# Substitutions in an antibody Fv modelled against a VapC ribonuclease

The target is a VapC toxin family PIN domain ribonuclease from Planctomycetia: MRLLLDTNRYGDVVNRDREVIERLQVATEVWLPLVVLGEIRAGFALGSRRSKNERRLAEFLQFQGVGVLLPDEETARHYAEIAADLRRQGSPIPTNDIWIAAQALQHNLTLDTRDEHFRKVPGLKLWKA

Starting Fv, numbered sequentially along each chain: VH: EVQLQQSGPELVKPGASVKISCKASGYTIVRDLINWMKQSPEKSLEWIGEINLVRGVTTDNQKFKAKATLTVDKSSSTAYMQLKSLTSEDSAVYYCARNPMFYWGQGTSVTVSS VL: DIVLTQSPASLAVSLGQRATISCRASESVFKFNKERFQWYQQKPGQPPKVLIYAASYLDSGVPARFSGSGSGTDFSLNIHPVEEDDIAMYFCQQTVKYPYTFGGGTKLEIK

Computed backbone of the complex, before any changes:
Amino acid sequence: MRLLLDTNRYGDVVNRDREVIERLQVATEVWLPLVVLGEIRAGFALGSRRSKNERRLAEFLQFQGVGVLLPDEETARHYAEIAADLRRQGSPIPTNDIWIAAQALQHNLTLDTRDEHFRKVPGLKLWKA
Amino acid sequence: EVQLQQSGPELVKPGASVKISCKASGYTIVRDLINWMKQSPEKSLEWIGEINLVRGVTTDNQKFKAKATLTVDKSSSTAYMQLKSLTSEDSAVYYCARNPMFYWGQGTSVTVSS
Amino acid sequence: DIVLTQSPASLAVSLGQRATISCRASESVFKFNKERFQWYQQKPGQPPKVLIYAASYLDSGVPARFSGSGSGTDFSLNIHPVEEDDIAMYFCQQTVKYPYTFGGGTKLEIK
Repeated sequence: MRLLLDTNRYGDVVNRDREVIERLQVATEVWLPLVVLGEIRAGFALGSRRSKNERRLAEFLQFQGVGVLLPDEETARHYAEIAADLRRQGSPIPTNDIWIAAQALQHNLTLDTRDEHFRKVPGLKLWKA
Repeated sequence: EVQLQQSGPELVKPGASVKISCKASGYTIVRDLINWMKQSPEKSLEWIGEINLVRGVTTDNQKFKAKATLTVDKSSSTAYMQLKSLTSEDSAVYYCARNPMFYWGQGTSVTVSS
Repeated sequence: DIVLTQSPASLAVSLGQRATISCRASESVFKFNKERFQWYQQKPGQPPKVLIYAASYLDSGVPARFSGSGSGTDFSLNIHPVEEDDIAMYFCQQTVKYPYTFGGGTKLEIK
């Protein structure tokens, strides 16, 4: 199982959500999109536990099979197709969510999210969708 | 805070077995894995293997497969390493470390005396 | 197995000077967009302590006089300025693939 996490799911890992943790025990790949890493760290910068939170993120990224997923020009092509399709549907989603969905489609990853916005993206694999 | 507490020093005779414990407190963010290392008197470090504290699944270094057996007691969050058929070459300090290996136990000295 | 060749085996440096320790891997340690490579410090009678993870990131509480560099197969640990507290063994480690392996170690002394 090859997973892509959004910001809320990383939060669920930190909060030790049982089902999320069990899923990560068996996943062969766990990816954080770069935009998700940015959102996580923006939260650290606003809080009072930045050093502790950065250490926790460092530990997460150090596990075997866990990494940060960088966008490229092919990601931008997926982004454009998703954005156009959602506009035609009249169902816009936040810009960062389009980037997350684009990376999931590009790399054929299962997106692990609580956000129902992603159900509107054609062809996107969602965990328990 | 994450801590690892290992069992105390062992003085044993050749041919015997020893079982070293590593009790974990706290939690890790992704997988609850304990790694085992041997540090020889010459100071070299060798990875023996790792065990999942929850699932009991191991990944072993083939070099140590006949020497070391890794087990876990899930209820006490304690990993064990059994070393068998001890020789003087097994005299070393043995460490456990919790993945991603930022947290190490204090070490367990094993001395095999003739 | 990935062999880590660490050099020198021992190094004597004057206080305030620079110490440089090298580690070469027999294969790339880059995977999942990070160097799966660490530096450890071990003082006498103590377990190893991580100084640097992912080749160049300082662990929390490690003084800024420690730095790591390199990528792929060639890595360096720098200590500048060297202080008395730095007398220790230093080890490199890869965690890119099983079995995990360590360099042979470098003993740092003050001359």

All structures and binding outcomes described here come from computation, not experiment.

## Design 1: VH F102R, VL N33R and VL Y100F

Initially, VH F102 rests against target R55, E59 and Q62, VL N33 hydrogen-bonds to the target V68 backbone, and VL Y100 grazes target Q64. Judged against the starting design, the substitutions confer greatly diminished predicted binding and are dropped.

The pose shifts. VH R102 has no lasting contact, VL R33 meets target V68 and L70 without the hydrogen bond, and VL F100 lies against target Q64. Trading an aromatic contact and a hydrogen bond for flexible, charged side chains may explain the loss.

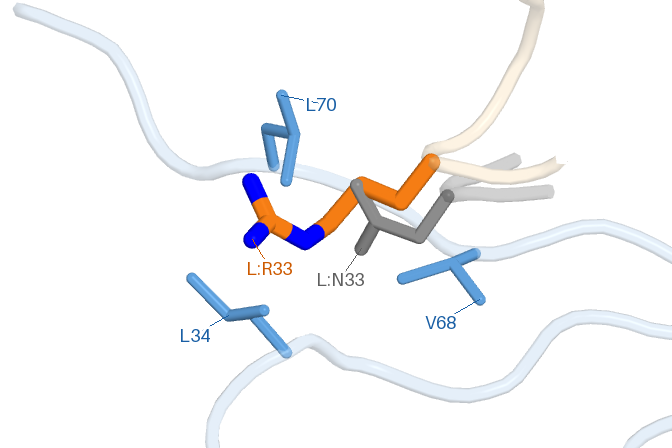
VL N33R near target L34, V68 and L70, with the old binder overlaid on the new pose (old side chain gray, new orange, target blue). Only one of the repeated predictions is pictured each time, with dashes for its possible hydrogen bonds; the text follows the consensus of the predictions, so the two can differ.

## Design 2: VH T28I

VH T28, in CDR-H1, makes a backbone hydrogen bond to target R16. Relative to the starting design, T28I strengthens the predicted association, giving the best design so far.

VH I28 gives up that bond and settles against target F63, while VH M101 gains contact with target E59 and Q62. Pairing a hydrophobic side chain with the F63 ring probably outweighs the lost bond.

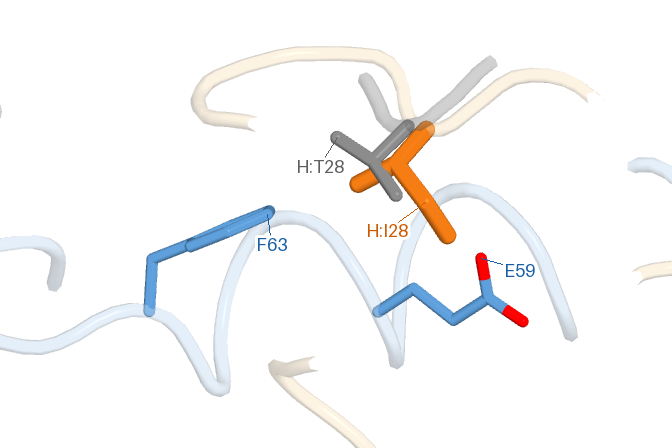
VH T28I with target E59 and F63.

## Design 3: VH R31F and VL V96A

VH R31 hydrogen-bonds to the backbone of target L24, A27 and Q64 and touches Q25 and F63. VL V96 makes a backbone hydrogen bond to target Q64. Against the best design so far, this variant wins on predicted affinity, and both substitutions are kept.

VH F31 lies against target L24, Q25 and F63, while VL A96 only brushes target Q64. A ring may suit this partly hydrophobic patch well enough to offset the lost bonds, though neither substitution is isolated.

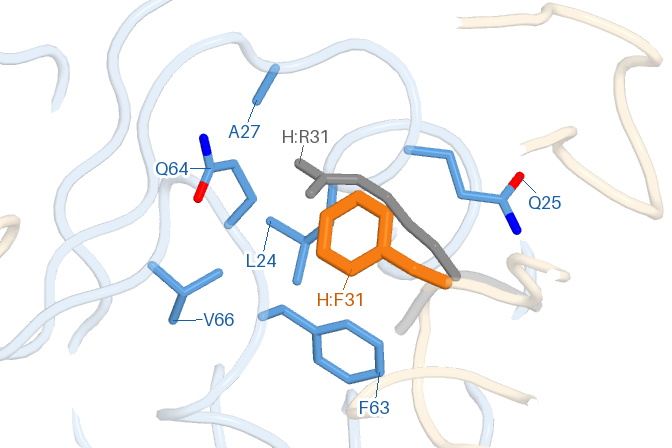
VH R31F with target L24, Q25, A27, F63, Q64 and V66.

## Design 4: VL F32I and VL Y53Q

VL F32, in CDR-L1, covers target E29, W31, G65, V66 and G67, mostly strand residues. Framework residue VL Y53 leans on target A58 and Q62. With these substitutions, the binder is predicted to bind far more loosely than the best design so far, which stands.

VL I32 reaches only target W31 and G65, and VL Q53 scarcely meets target Q62. The smaller side chains probably cannot replace the broad faces of the rings.

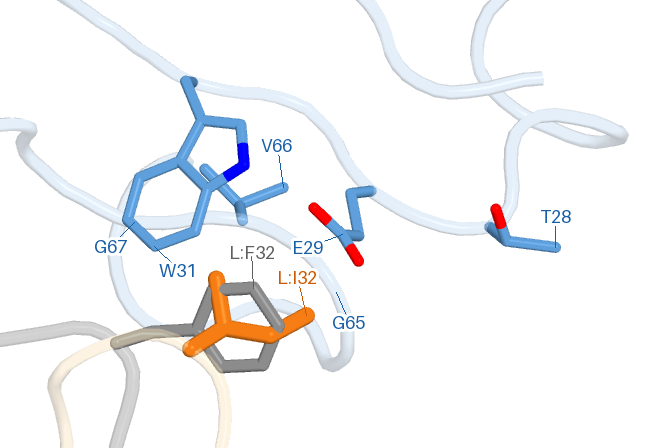
VL F32I with target T28, E29, W31, G65, V66 and G67.

## Design 5: VH F31Y, VL F37L and VL Y57K

VH F31 contacts target L24, Q25 and F63, whereas VL F37 and Y57 have no persistent target contact. The predicted effect of the substitutions is favorable, making this the best design so far.

VH Y31 keeps the ring contacts and hydrogen-bonds to the target L24 backbone. VL L37 and K57 stay off the target. Elsewhere, hydrogen bonds form from VH N52, VL K34 and VL A96 to target Q25, L61 and Q64, respectively. The added hydroxyl plausibly helps, but the VL substitutions could act indirectly.

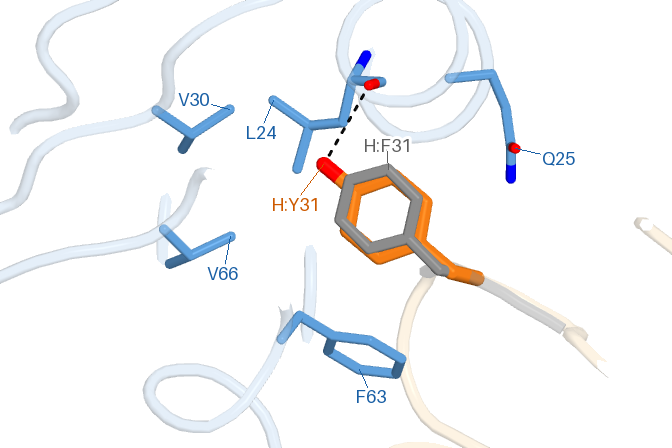
VH F31Y with target L24, Q25, V30, F63 and V66.

## Design 6: VL F32H

VL F32 spans target E29, W31, G65 and V66. The modelled complex bearing F32H is likely looser than that of the best design so far, so phenylalanine stays.

VL H32 retains only target W31 and G65, as isoleucine does. This lone substitution suggests that the site favors a large, nonpolar ring over a smaller, polar one.

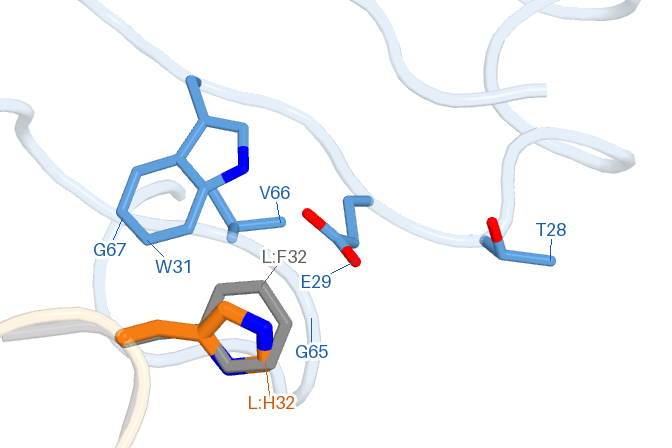
VL F32H with target T28, E29, W31, G65, V66 and G67.

## Design 7: VH L33F, P100I and Y103L

VH L33 touches target F63. In CDR-H3, VH P100 sits against target E59, Q62 and F63 at a helix end, and VH Y103 hydrogen-bonds to target R55. Judged against the best design so far, the substitutions confer sharply diminished predicted binding and are discarded.

VH F33 still meets target F63, but VH I100 loses target E59 and VH L103 makes no stable contact. VH I28 also leaves target F63. Losing proline's rigidity and tyrosine's hydrogen bond may both contribute.

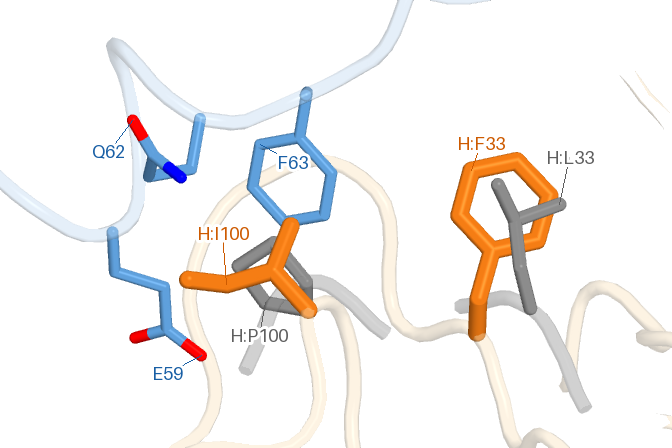
VH P100I and L33F with target E59, Q62 and F63.

## Design 8: VH R55H, P100S and M101Y

VH R55, in CDR-H2, contacts target Q25. VH P100 touches target E59, Q62 and F63, and VH M101 lies along target R55, A58, E59 and Q62. Relative to the best design so far, the substitutions weaken the predicted association and are not kept.

VH H55 grazes target Q25, VH S100 keeps only target Q62, and VH Y101 disengages. VH F102 moves onto the target helix, apparently without replacing the close fit of proline and flexible methionine.

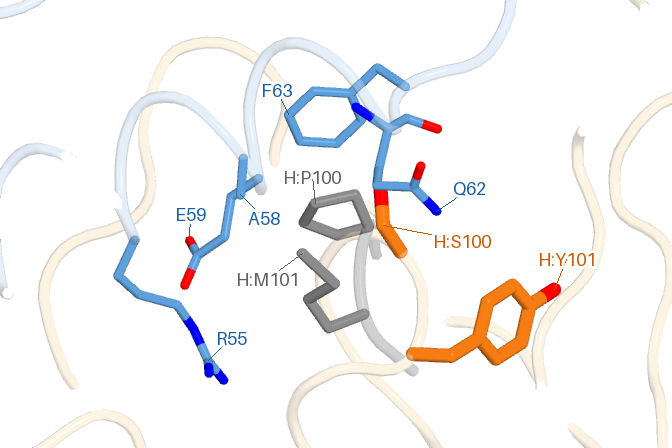
VH P100S and M101Y with target R55, A58, E59, Q62 and F63.

## Design 9: VH Y27F and P100H

VH Y27 rests against target R16, and VH P100 against target E59, Q62 and F63. Against the best design so far, this variant loses heavily on predicted affinity and is set aside.

VH F27 preserves its contact. VH H100 hydrogen-bonds to the target Q62 backbone but loses E59 and F63, and VH I28 and M101 also lose contacts. Every proline replacement accompanies a loss, suggesting that proline shapes CDR-H3 to fit, although none is tested alone.

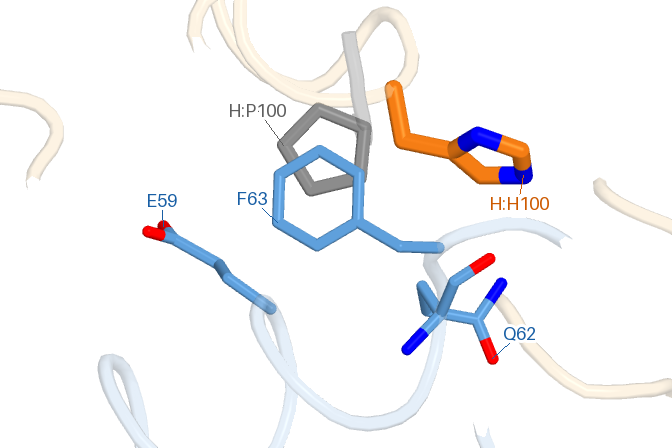
VH P100H with target E59, Q62 and F63.

## Design 10: VL Y100F

VL Y100, in CDR-L3, touches and hydrogen-bonds to target Q64. With Y100F, the binder is predicted to bind about as before, and the best design so far is retained.

VL F100 keeps the contact without the bond. The hydroxyl seems to add little, perhaps because water can satisfy this loop glutamine equally well. Y100F is therefore an unlikely cause of the loss in design 1.

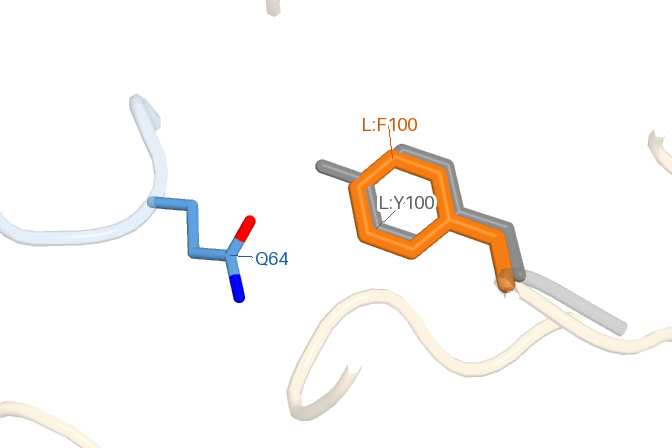
VL Y100F with target Q64.

## Design 11: VH Y103D, VL N33R and VL K34E

VH Y103 hydrogen-bonds to target R55. VL N33 bonds to the target V68 backbone and touches L70, while VL K34 touches target L61 and bonds to its backbone. The predicted effect is strongly unfavorable, so the best design so far stands.

VH D103 sits near the like-charged target E59. VL R33 moves to target W31 and L69, and VL E34 bonds to target Q62 instead. Repulsion and lost backbone bonds probably outweigh a new salt bridge between VH R98 and target E59.

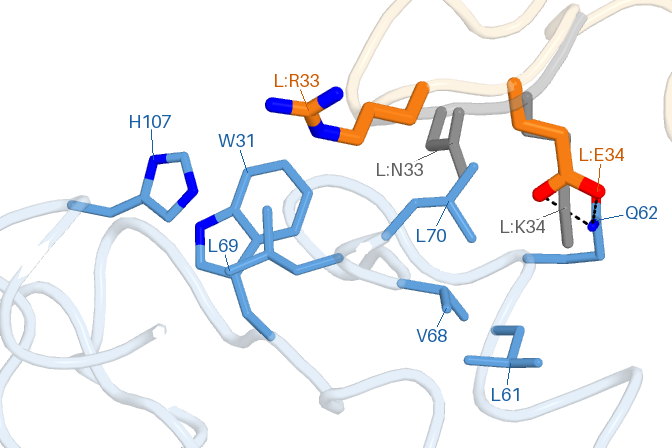
VL N33R and K34E with target W31, L61, Q62, V68, L69, L70 and H107.

## Design 12: VH Y27I and VL Y53P

VH Y27 contacts target R16, and VL Y53 contacts target A58 and Q62. The modelled complex bearing these substitutions is likely looser than that of the best design so far, and neither is adopted.

VH I27 still touches target R16. VL P53 trades the ring contacts for a backbone hydrogen bond to target Q62, and VL Q38 loses its bond to that residue. As in design 4, uncovering the target helix may be costly.

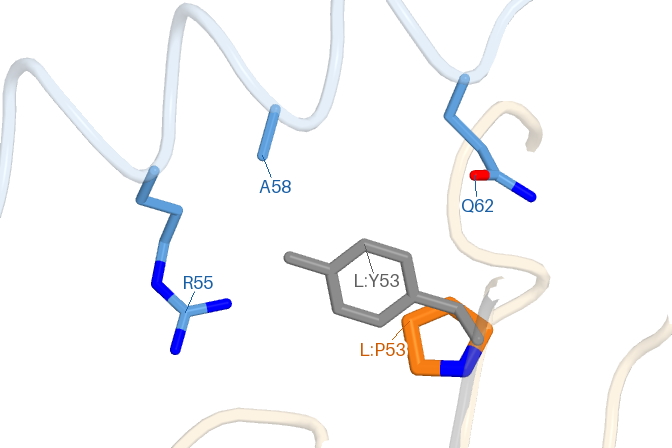
VL Y53P with target R55, A58 and Q62.

## Design 13: VH I29P and VL F32G

VH I29 nestles among target V13, R56 and F60, and VL F32 covers target E29, W31, G65 and V66. Judged against the best design so far, the substitutions confer much diminished predicted binding and are dropped.

VH P29 only skims target R16, and VL G32 retains faint contact with target W31, G67 and V68. Removing a hydrophobic anchor from each chain probably explains the loss, and proline may also distort CDR-H1.

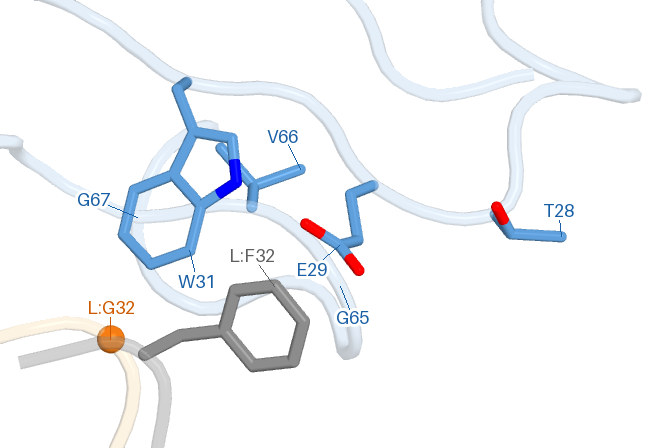
VL F32G with target T28, E29, W31, G65, V66 and G67.

## Design 14: VL Y98F

VL Y98, in CDR-L3, touches and hydrogen-bonds to target Q64. Relative to the best design so far, Y98F does not appreciably alter the predicted association, and tyrosine is retained.

VL F98 stays against target Q64 without the bond. As at VL position 100, the hydroxyl appears individually dispensable.

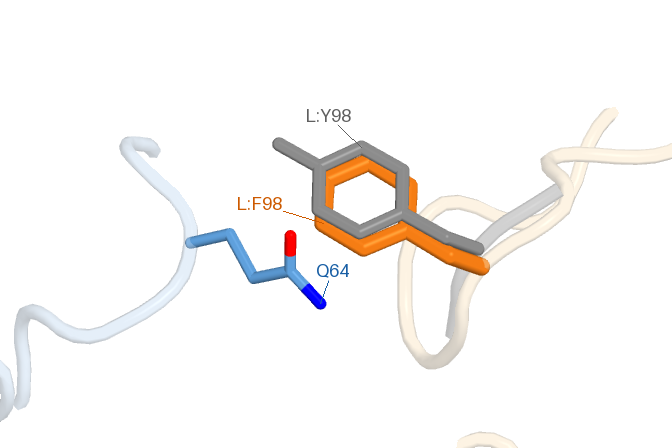
VL Y98F with target Q64.

## What the predictions favor

Design 5 is the best overall, with a confidently modelled interface and far stronger predicted binding than the start. It carries VH T28I and R31Y and VL F37L, Y57K and V96A.

Final sequence: VH: EVQLQQSGPELVKPGASVKISCKASGYIIVYDLINWMKQSPEKSLEWIGEINLVRGVTTDNQKFKAKATLTVDKSSSTAYMQLKSLTSEDSAVYYCARNPMFYWGQGTSVTVSS VL: DIVLTQSPASLAVSLGQRATISCRASESVFKFNKERLQWYQQKPGQPPKVLIYAASKLDSGVPARFSGSGSGTDFSLNIHPVEEDDIAMYFCQQTAKYPYTFGGGTKLEIK

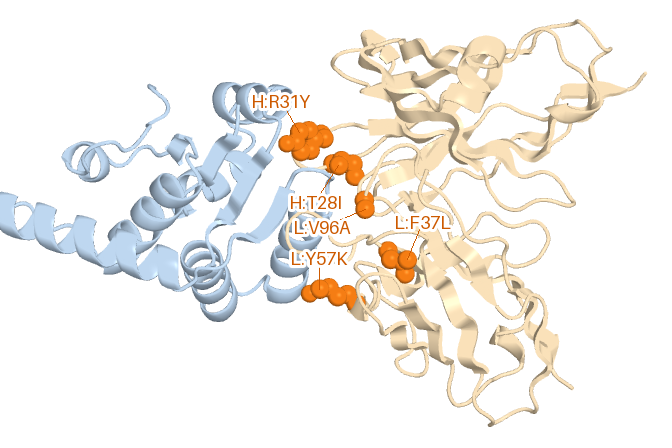
The whole final complex, with the target pale blue, the binder pale orange and side chains that differ from the start as orange spheres.

The predictions favor hydrophobic coverage of target F63 and its surroundings, supplied by VH I28, I29, V30 and Y31, the last also bonding to the target L24 backbone. Along the target helix from R55 to Q62, they favor VH P100, M101 and Y103 and the ring of VL Y53. The target strands around W31 and V66 suit a large nonpolar ring at VL 32, with VL N33, K34 and R36 hydrogen-bonding to nearby target backbone. Beside target Q64, either tyrosine or phenylalanine serves at VL 98 or 100 when changed singly.

The predictions disfavor smaller residues at VL 32 or 53, arginine at VL 33, replacement of VH I29 or P100, and an acidic side chain near target E59. Of these, only the preference at VL 32 is isolated by a single substitution, and the rest are inferred from combinations.